# Minibinder swaps against a DUF4287 domain-containing protein

Target, a DUF4287 domain-containing protein: MEGYQTQGGYSMNPKDMEKAIIRNLVDKTGRSLEQWLVVLRDTDLSRKRELKDYLKTVHGVGHFQAQTIVKFYFLD

Starting binder: SEIEEENEKLIKIIEKLEEKLYNIQLKLLGSMQIVEERGKKGDPEEAKKIKKRLEKIENILEKIENILEDIENELES

In silico complex, binder last:
């Protein structure tokens, strides 16, 4: 039986890590998720790798933040 | 066409692999945070060594991510 763990196992939960990335985007990158989605929509880039590279190289966004931003961009 | 139907099936497999890879990368980030926190309470030099190894794994995962995206783009074209 798998039990819920509140410490050591908690920070390895991908859903919780994703929420933390989104919650901290303003502090880490200067823009919220929604603001980043607007930025990406104003580009003419359409490929996941291009959008991730744009965030990383043009705006200095970290790898994990860029990955999550682009994931949500393609969900909408 | 039969080729287009096969490509659609392959794209779905690749999308599933990309989702699994994304979750692994998030777990890796969590592991890096745990290692860093334990280093503050214990042996910070050992924690640095372990974090360097985890960073190497992340670099490999990023390369795999790029390969999957390249394959997906070729199937869609």
């Amino acid at each position: 039986m798998e039990g819920y763990q509140t410490q050591g196992g908690y920070s390895m939960n991908p859903k919780d890590m994703e929420k933390a990335i989104i919650r901290n985007l303003v502090d880490k990158t200067g823009r919220s998720l929604e603001q980043w989605l607007v930025v990406l929509r104003d580009t003419d880039l359409s490929r996941k790798r291009e959008l991730k590279d744009y965030l990383k190289t043009v705006h200095g966004v970290g790898h994990f933040q860029a990955q999550t931003i682009v994931k949500f961009y393609f969900l909408d | 066409s039969e080729i287009e139907e096969e490509n659609e099936k392959l794209i779905k497999i690749i999308e599933k692999l990309e989702e699994k890879l994304y979750n692994i990368q998030l777990k890796l980030l969590g592991s890096m945070q745990i290692v860093e926190e334990r280093g503050k309470k214990g042996d910070p030099e050992e924690a640095k060594k372990i974090k360097k190894r985890l960073e190497k794994i992340e670099n490999i995962l990023e390369k795999i991510e790029n390969i999957l995206e390249d394959i997906e783009n070729e199937l869609e074209s």

None of these binders was made or assayed, so every structure and binding effect is a prediction.

## Glutamate 65 to threonine, asparagine 73 to glutamate

On the binder's second helix, Glu65 formed a salt bridge with target Lys52, and Asn73 rested against target Arg47. The candidate ranked above the starting design and became the running best. Thr65 only grazed Lys52, while Glu73 added a salt bridge to Arg47, which may have outweighed that loss.

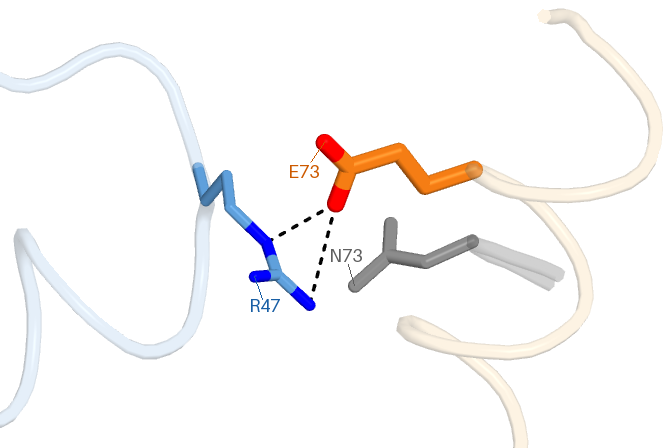
Asparagine 73 to glutamate beside target Arg47, with the old side chain gray, the new one orange and target residues blue. Throughout, dashed lines are the polar contacts of just the one model drawn; the text counts only contacts that most of the models share.

## Glycine 30 to asparagine, glutamate 73 to valine

Gly30, on the binder's first helix, hardly reached target Ser11, Met12 and Met17, and Glu73 paired with target Arg47. The modelled interaction got stronger, and both swaps were carried forward. Asn30 packed against all the residues glycine had grazed and hydrogen-bonded to the target backbone at Tyr10 and Met12. Val73 kept only packing with Arg47, so the amide's hold on the target loop was the likelier source of the gain.

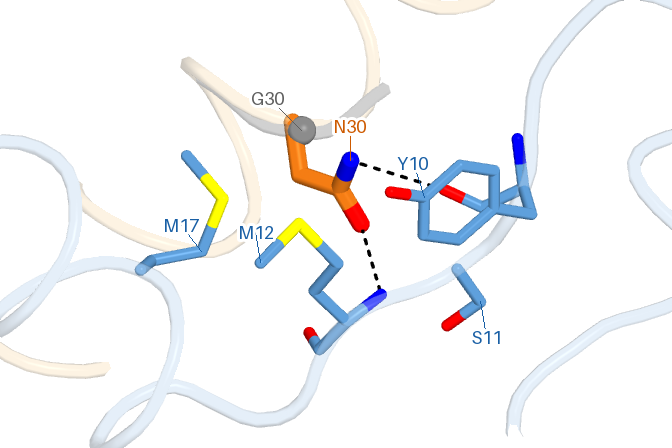
Glycine 30 to asparagine with target Tyr10, Ser11, Met12 and Met17.

## Glutamine 33 to asparagine, threonine 65 to glutamine

Binder Gln33 brushed target Met17, and Thr65 brushed target Lys52. This candidate ranked lower and was dropped. Asn33 remained marginal, and Gln65 gained a hydrogen bond to Lys52. However, binder Gln25 lost its bond to target His63, and Asn30 its bond to the Tyr10 backbone, possibly the greater cost.

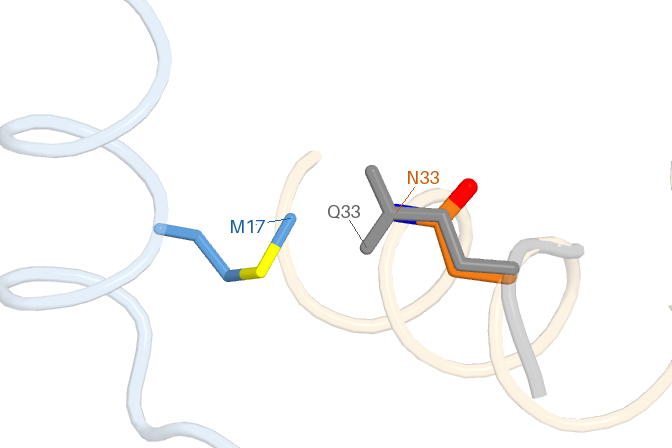
Glutamine 33 to asparagine near target Met17.

## Lysine 27 to arginine, glutamate 62 to aspartate

Binder Lys27 lay against target Pro14. Glu62 bridged to target Lys56 and packed against His63, close to the like-charged Asp53. The ranking hardly moved, and the running best stood. Both replacements preserved charge, packing and, at position 62, the salt bridge. Moving the acid away from Asp53 brought no evident benefit.

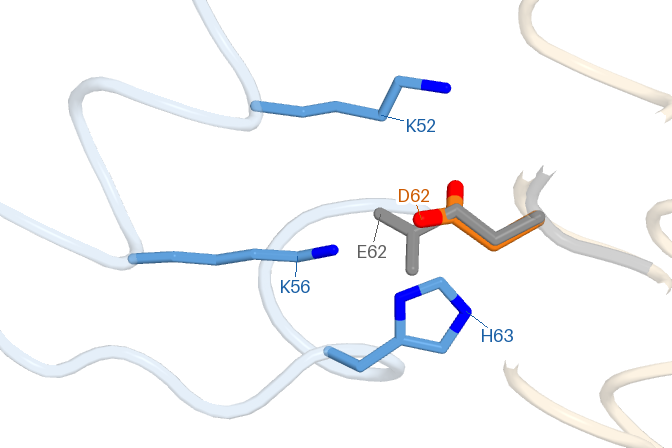
Glutamate 62 to aspartate with target Lys52, Lys56 and His63.

## Glutamate 37 to alanine, arginine 38 to methionine

Binder Glu37 skimmed target Gly8, while Arg38 had no lasting contact. The swaps were expected neither to help nor to hurt, and were not kept. Ala37 skimmed target Gly9 and Met38 stayed clear, suggesting that these side chains contributed little.

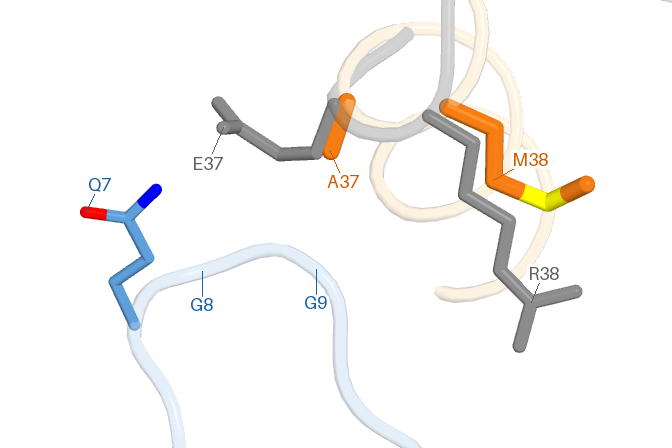
Glutamate 37 to alanine and arginine 38 to methionine near target Gln7, Gly8 and Gly9.

## Serine 31 to glycine, glutamate 69 to aspartate

Binder Ser31 made no regular target contact, whereas Glu69 packed against target Lys48 and bridged to Lys52. The modelled interaction became much weaker, and the candidate was discarded. Asp69 retained both contacts, and although binder Met32 left target Phe64, the contacts did not explain so large a drop. Glycine may have loosened the first helix, or aspartate's shorter reach may have mattered.

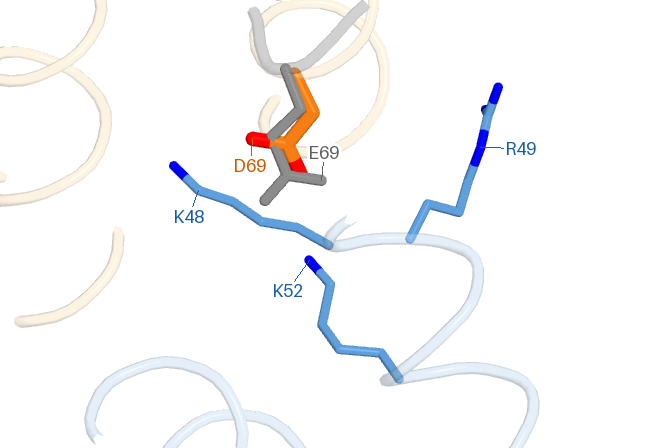
Glutamate 69 to aspartate with target Lys48, Arg49 and Lys52.

## Leucine 29 to aspartate, glutamate 72 to arginine

Binder Leu29 sat against target Met17, Ile21 and Phe64, and Glu72 just reached target Lys48. The candidate fell far below the running best and was set aside. The binder adopted a different pose, with Asp29 bridging to target Lys28 and Arg72 grazing Gln67. Burying a charge in the hydrophobic patch was probably too costly, though arginine near Lys48 could also have contributed.

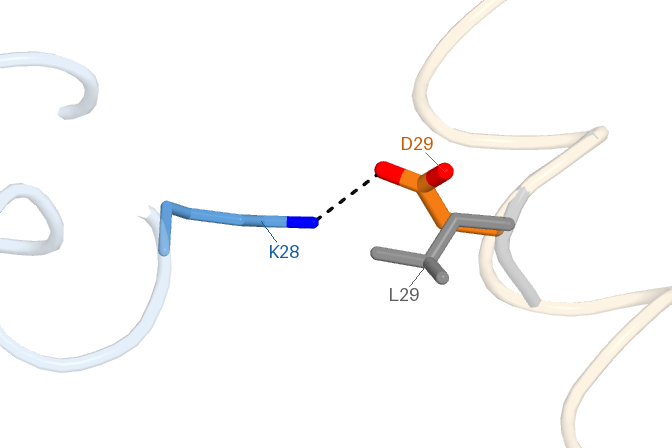
Leucine 29 to aspartate with target Lys28, the old binder laid onto the new pose.

## Asparagine 30 to serine, aspartate 70 to serine

Binder Asn30 held the target backbone at Tyr10 and Met12, and Asp70 paired with target Arg49. These swaps were expected to hurt and were not retained. Ser30 still packed against Met12 and Met17 but made no backbone hydrogen bonds, and Ser70 lost steady contact. Either loss could have accounted for the decline.

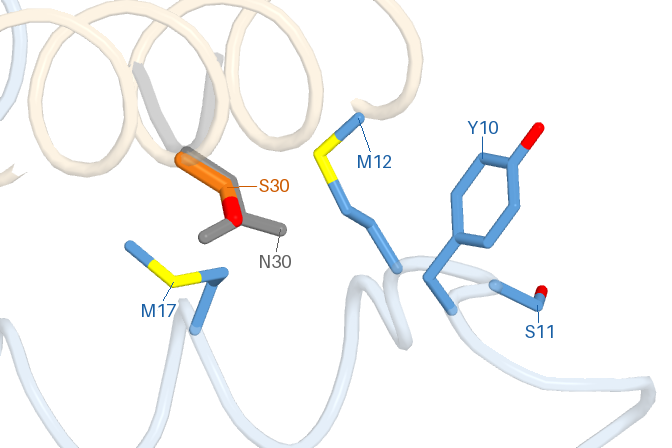
Asparagine 30 to serine with target Tyr10, Ser11, Met12 and Met17.

## Leucine 26 to isoleucine, glutamate 62 to glutamine

Binder Leu26 packed against target Pro14 and Glu18, while Glu62 engaged target Lys56 and His63. The modelled interaction weakened, leaving the running best in place. Ile26 traded Glu18 for Met17, Gln62 exchanged the salt bridge for a hydrogen bond to His63, and binder Asn30 stopped packing against Met12. The missing charge or isoleucine's different branching may have been responsible.

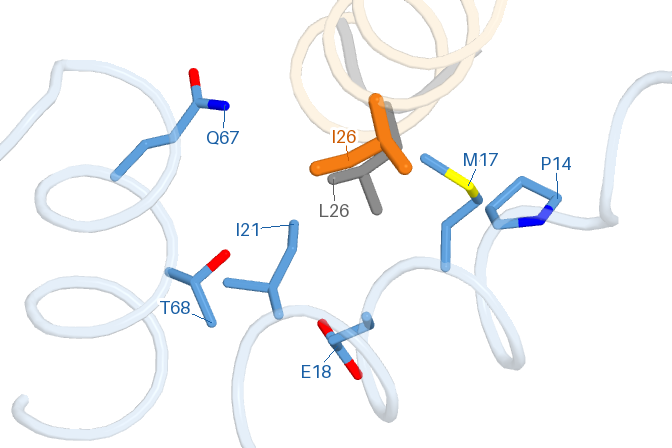
Leucine 26 to isoleucine with target Pro14, Met17, Glu18, Ile21, Gln67 and Thr68.

## Glutamine 25 to isoleucine, glutamate 69 to leucine

Binder Gln25 hydrogen-bonded to target His63 and Gln67, and Glu69 met target Lys48 and Lys52. This candidate ranked far lower and was dropped. The pose shifted, putting Ile25 against Phe64 and Leu69 against Lys48 and Arg49. Nonpolar packing apparently could not replace the hydrogen bonds and salt bridge.

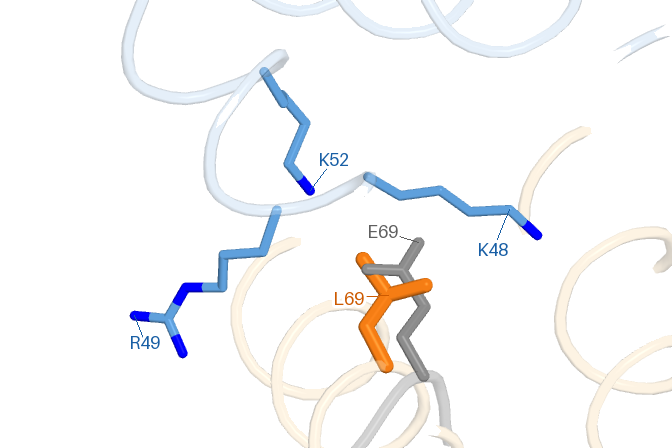
Glutamate 69 to leucine with target Lys48, Arg49 and Lys52.

## Leucine 29 to proline, glutamine 33 to phenylalanine

Binder Leu29 covered target Met17, Ile21 and Phe64, with Gln33 at the edge of Met17. The pair was expected to hurt badly and was not kept. Pro29 contacted only Phe64, and Phe33 scarcely reached target Thr6. Binder Asn30 and Met32 also lost contacts, consistent with proline distorting the helix, since it lacks the backbone NH that helical hydrogen bonding needs.

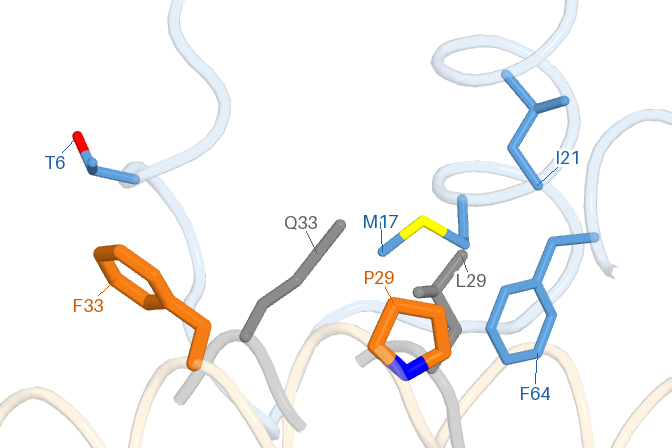
Leucine 29 to proline and glutamine 33 to phenylalanine with target Thr6, Met17, Ile21 and Phe64.

## Asparagine 23 to glutamine, glutamine 33 to methionine

Binder Asn23 rested on target Pro14, and Gln33 lightly touched target Met17. The candidate came out about level with the running best, which stayed. Met33 packed against target Tyr4, Thr6 and Met17, while Gln23 only grazed Pro14 and Lys71. The changes may have offset each other, or neither mattered much.

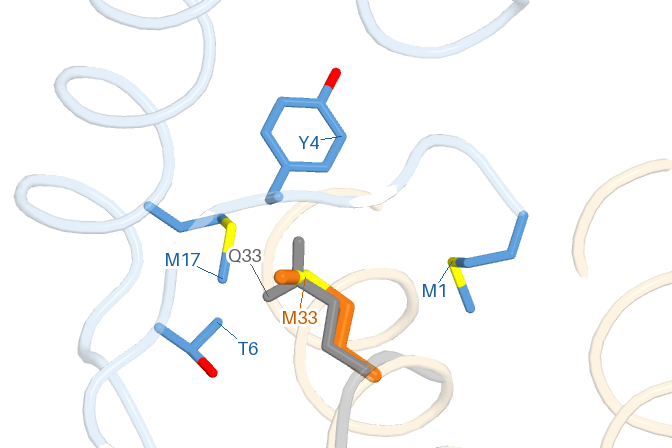
Glutamine 33 to methionine with target Met1, Tyr4, Thr6 and Met17.

## Asparagine 30 to arginine, aspartate 70 to asparagine

Binder Asn30 gripped the target's Tyr10–Met12 loop, and Asp70 bridged to target Arg49. Predicted binding was weaker, so neither swap was adopted. Arg30 packed only against Met17, and neutral Asn70 hardly met Arg49. As with the serines, the loop hydrogen bonds and the salt bridge vanished together, so their roles could not be separated.

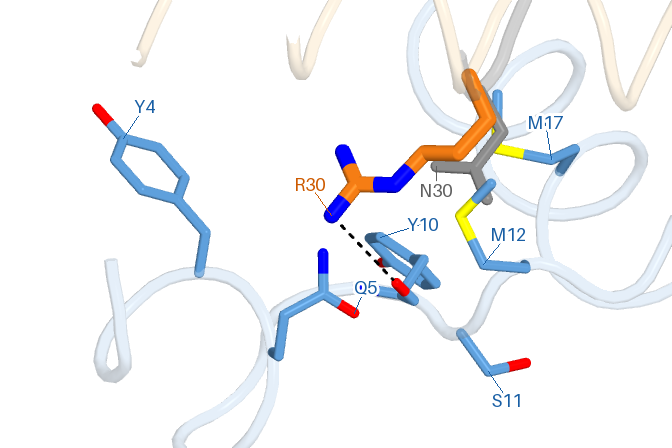
Asparagine 30 to arginine with target Tyr10, Ser11, Met12 and Met17.

## Glutamine 25 to lysine, glutamate 69 to alanine

Binder Gln25 bonded to target His63 and Gln67, while Glu69 lay against target Lys48 and paired with Lys52. The modelled interaction weakened sharply, and the running best remained. In a shifted pose, Lys25 kept the His63 bond and packed against Phe64 but lost Gln67, and Ala69 merely brushed Arg49. The original polar pair probably helped to position the helices.

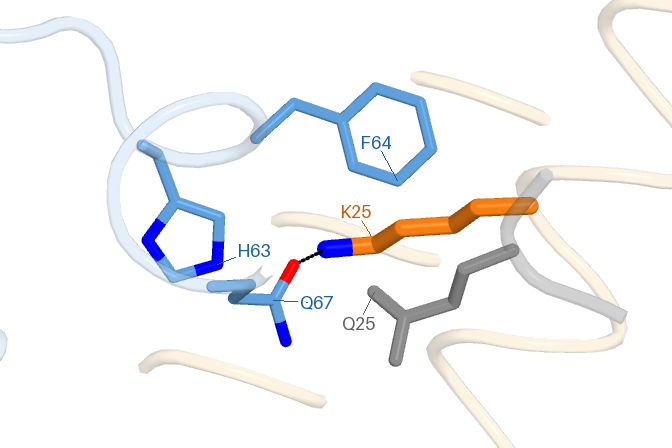
Glutamine 25 to lysine with target His63, Phe64 and Gln67.

## Arginine 38 to lysine, glutamate 58 to arginine

Binder Arg38 had no stable partner, and Glu58 packed against target His63 and Phe64. The ranking was essentially unchanged, and the swaps were not carried forward. Lys38 stayed out of contact, and Arg58 packed as glutamate had, suggesting that charge mattered little there.

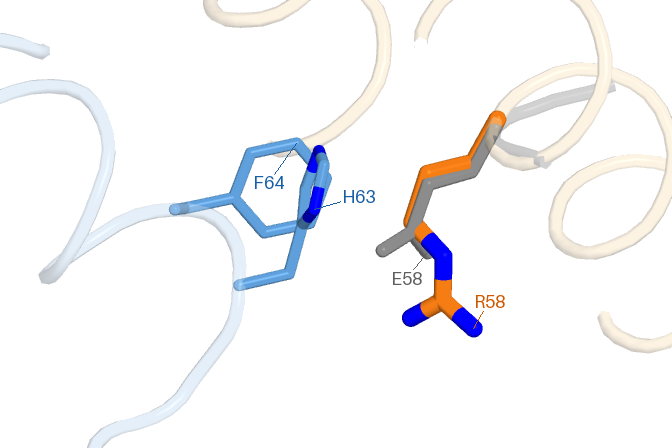
Glutamate 58 to arginine with target His63 and Phe64.

## Glutamate 58 to valine, threonine 65 to phenylalanine

Binder Glu58 lay against target His63 and Phe64, and Thr65 only just reached target Lys52. The candidate ranked higher and became the running best. Val58 packed against Phe64, and Phe65 against target Lys48. Binder Glu62 switched its salt bridge from Lys56 to Lys52, while Glu69 left Lys52 for Arg47 and the Lys48 backbone. Nonpolar packing on the aromatic ring and along lysine's carbon chain may have helped, but neither swap was tried alone.

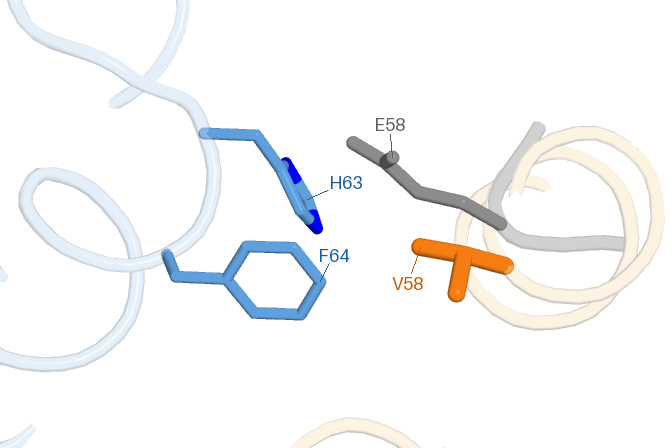
Glutamate 58 to valine with target His63 and Phe64.

## The resulting design

The best design overall carried Asn30, Val58, Phe65 and Val73. It ranked far above the start, with a confidently predicted interface.

Final binder: SEIEEENEKLIKIIEKLEEKLYNIQLKLLNSMQIVEERGKKGDPEEAKKIKKRLEKIVNILEKIFNILEDIEVELES

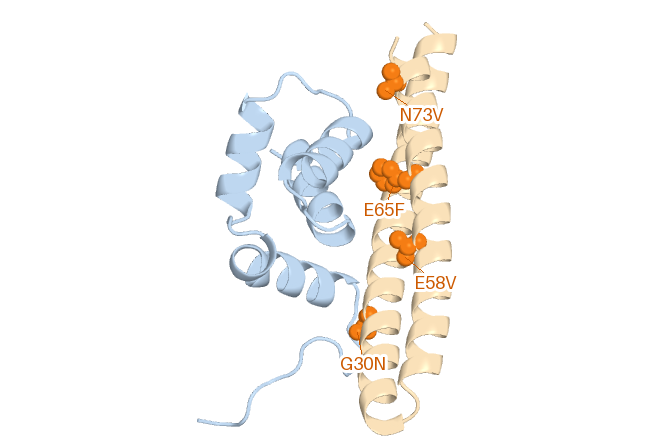
The whole final complex, with the target pale blue, the binder pale orange and side chains that differ from the start as orange spheres.

## What the predictions favor

On the binder's first helix, the predictions favored leucines at 26 and 29 against the target's nonpolar patch of Pro14, Met17 and Phe64. Polar side chains flanked them: Gln25 for target His63 and Gln67, and Asn30 for the Tyr10–Met12 backbone. Binder Tyr22, against target Glu18, Gln67, Thr68 and Lys71, made extensive contact but was never varied.

On the second helix, they favored acids at 62, 69 and 70 facing target Lys52, Arg47 and Arg49, alongside nonpolar side chains at 58, 65 and 73. Binder positions 23, 27, 37 and 38 appeared tolerant of the swaps tried.

Changes to avoid were a charge or proline at 29, glycine at 31 together with a shortened Glu69, loss of the Gln25 and Glu69 pair, and loss of Asn30 with Asp70. All swaps came in pairs, so preferences at single positions remained inferences.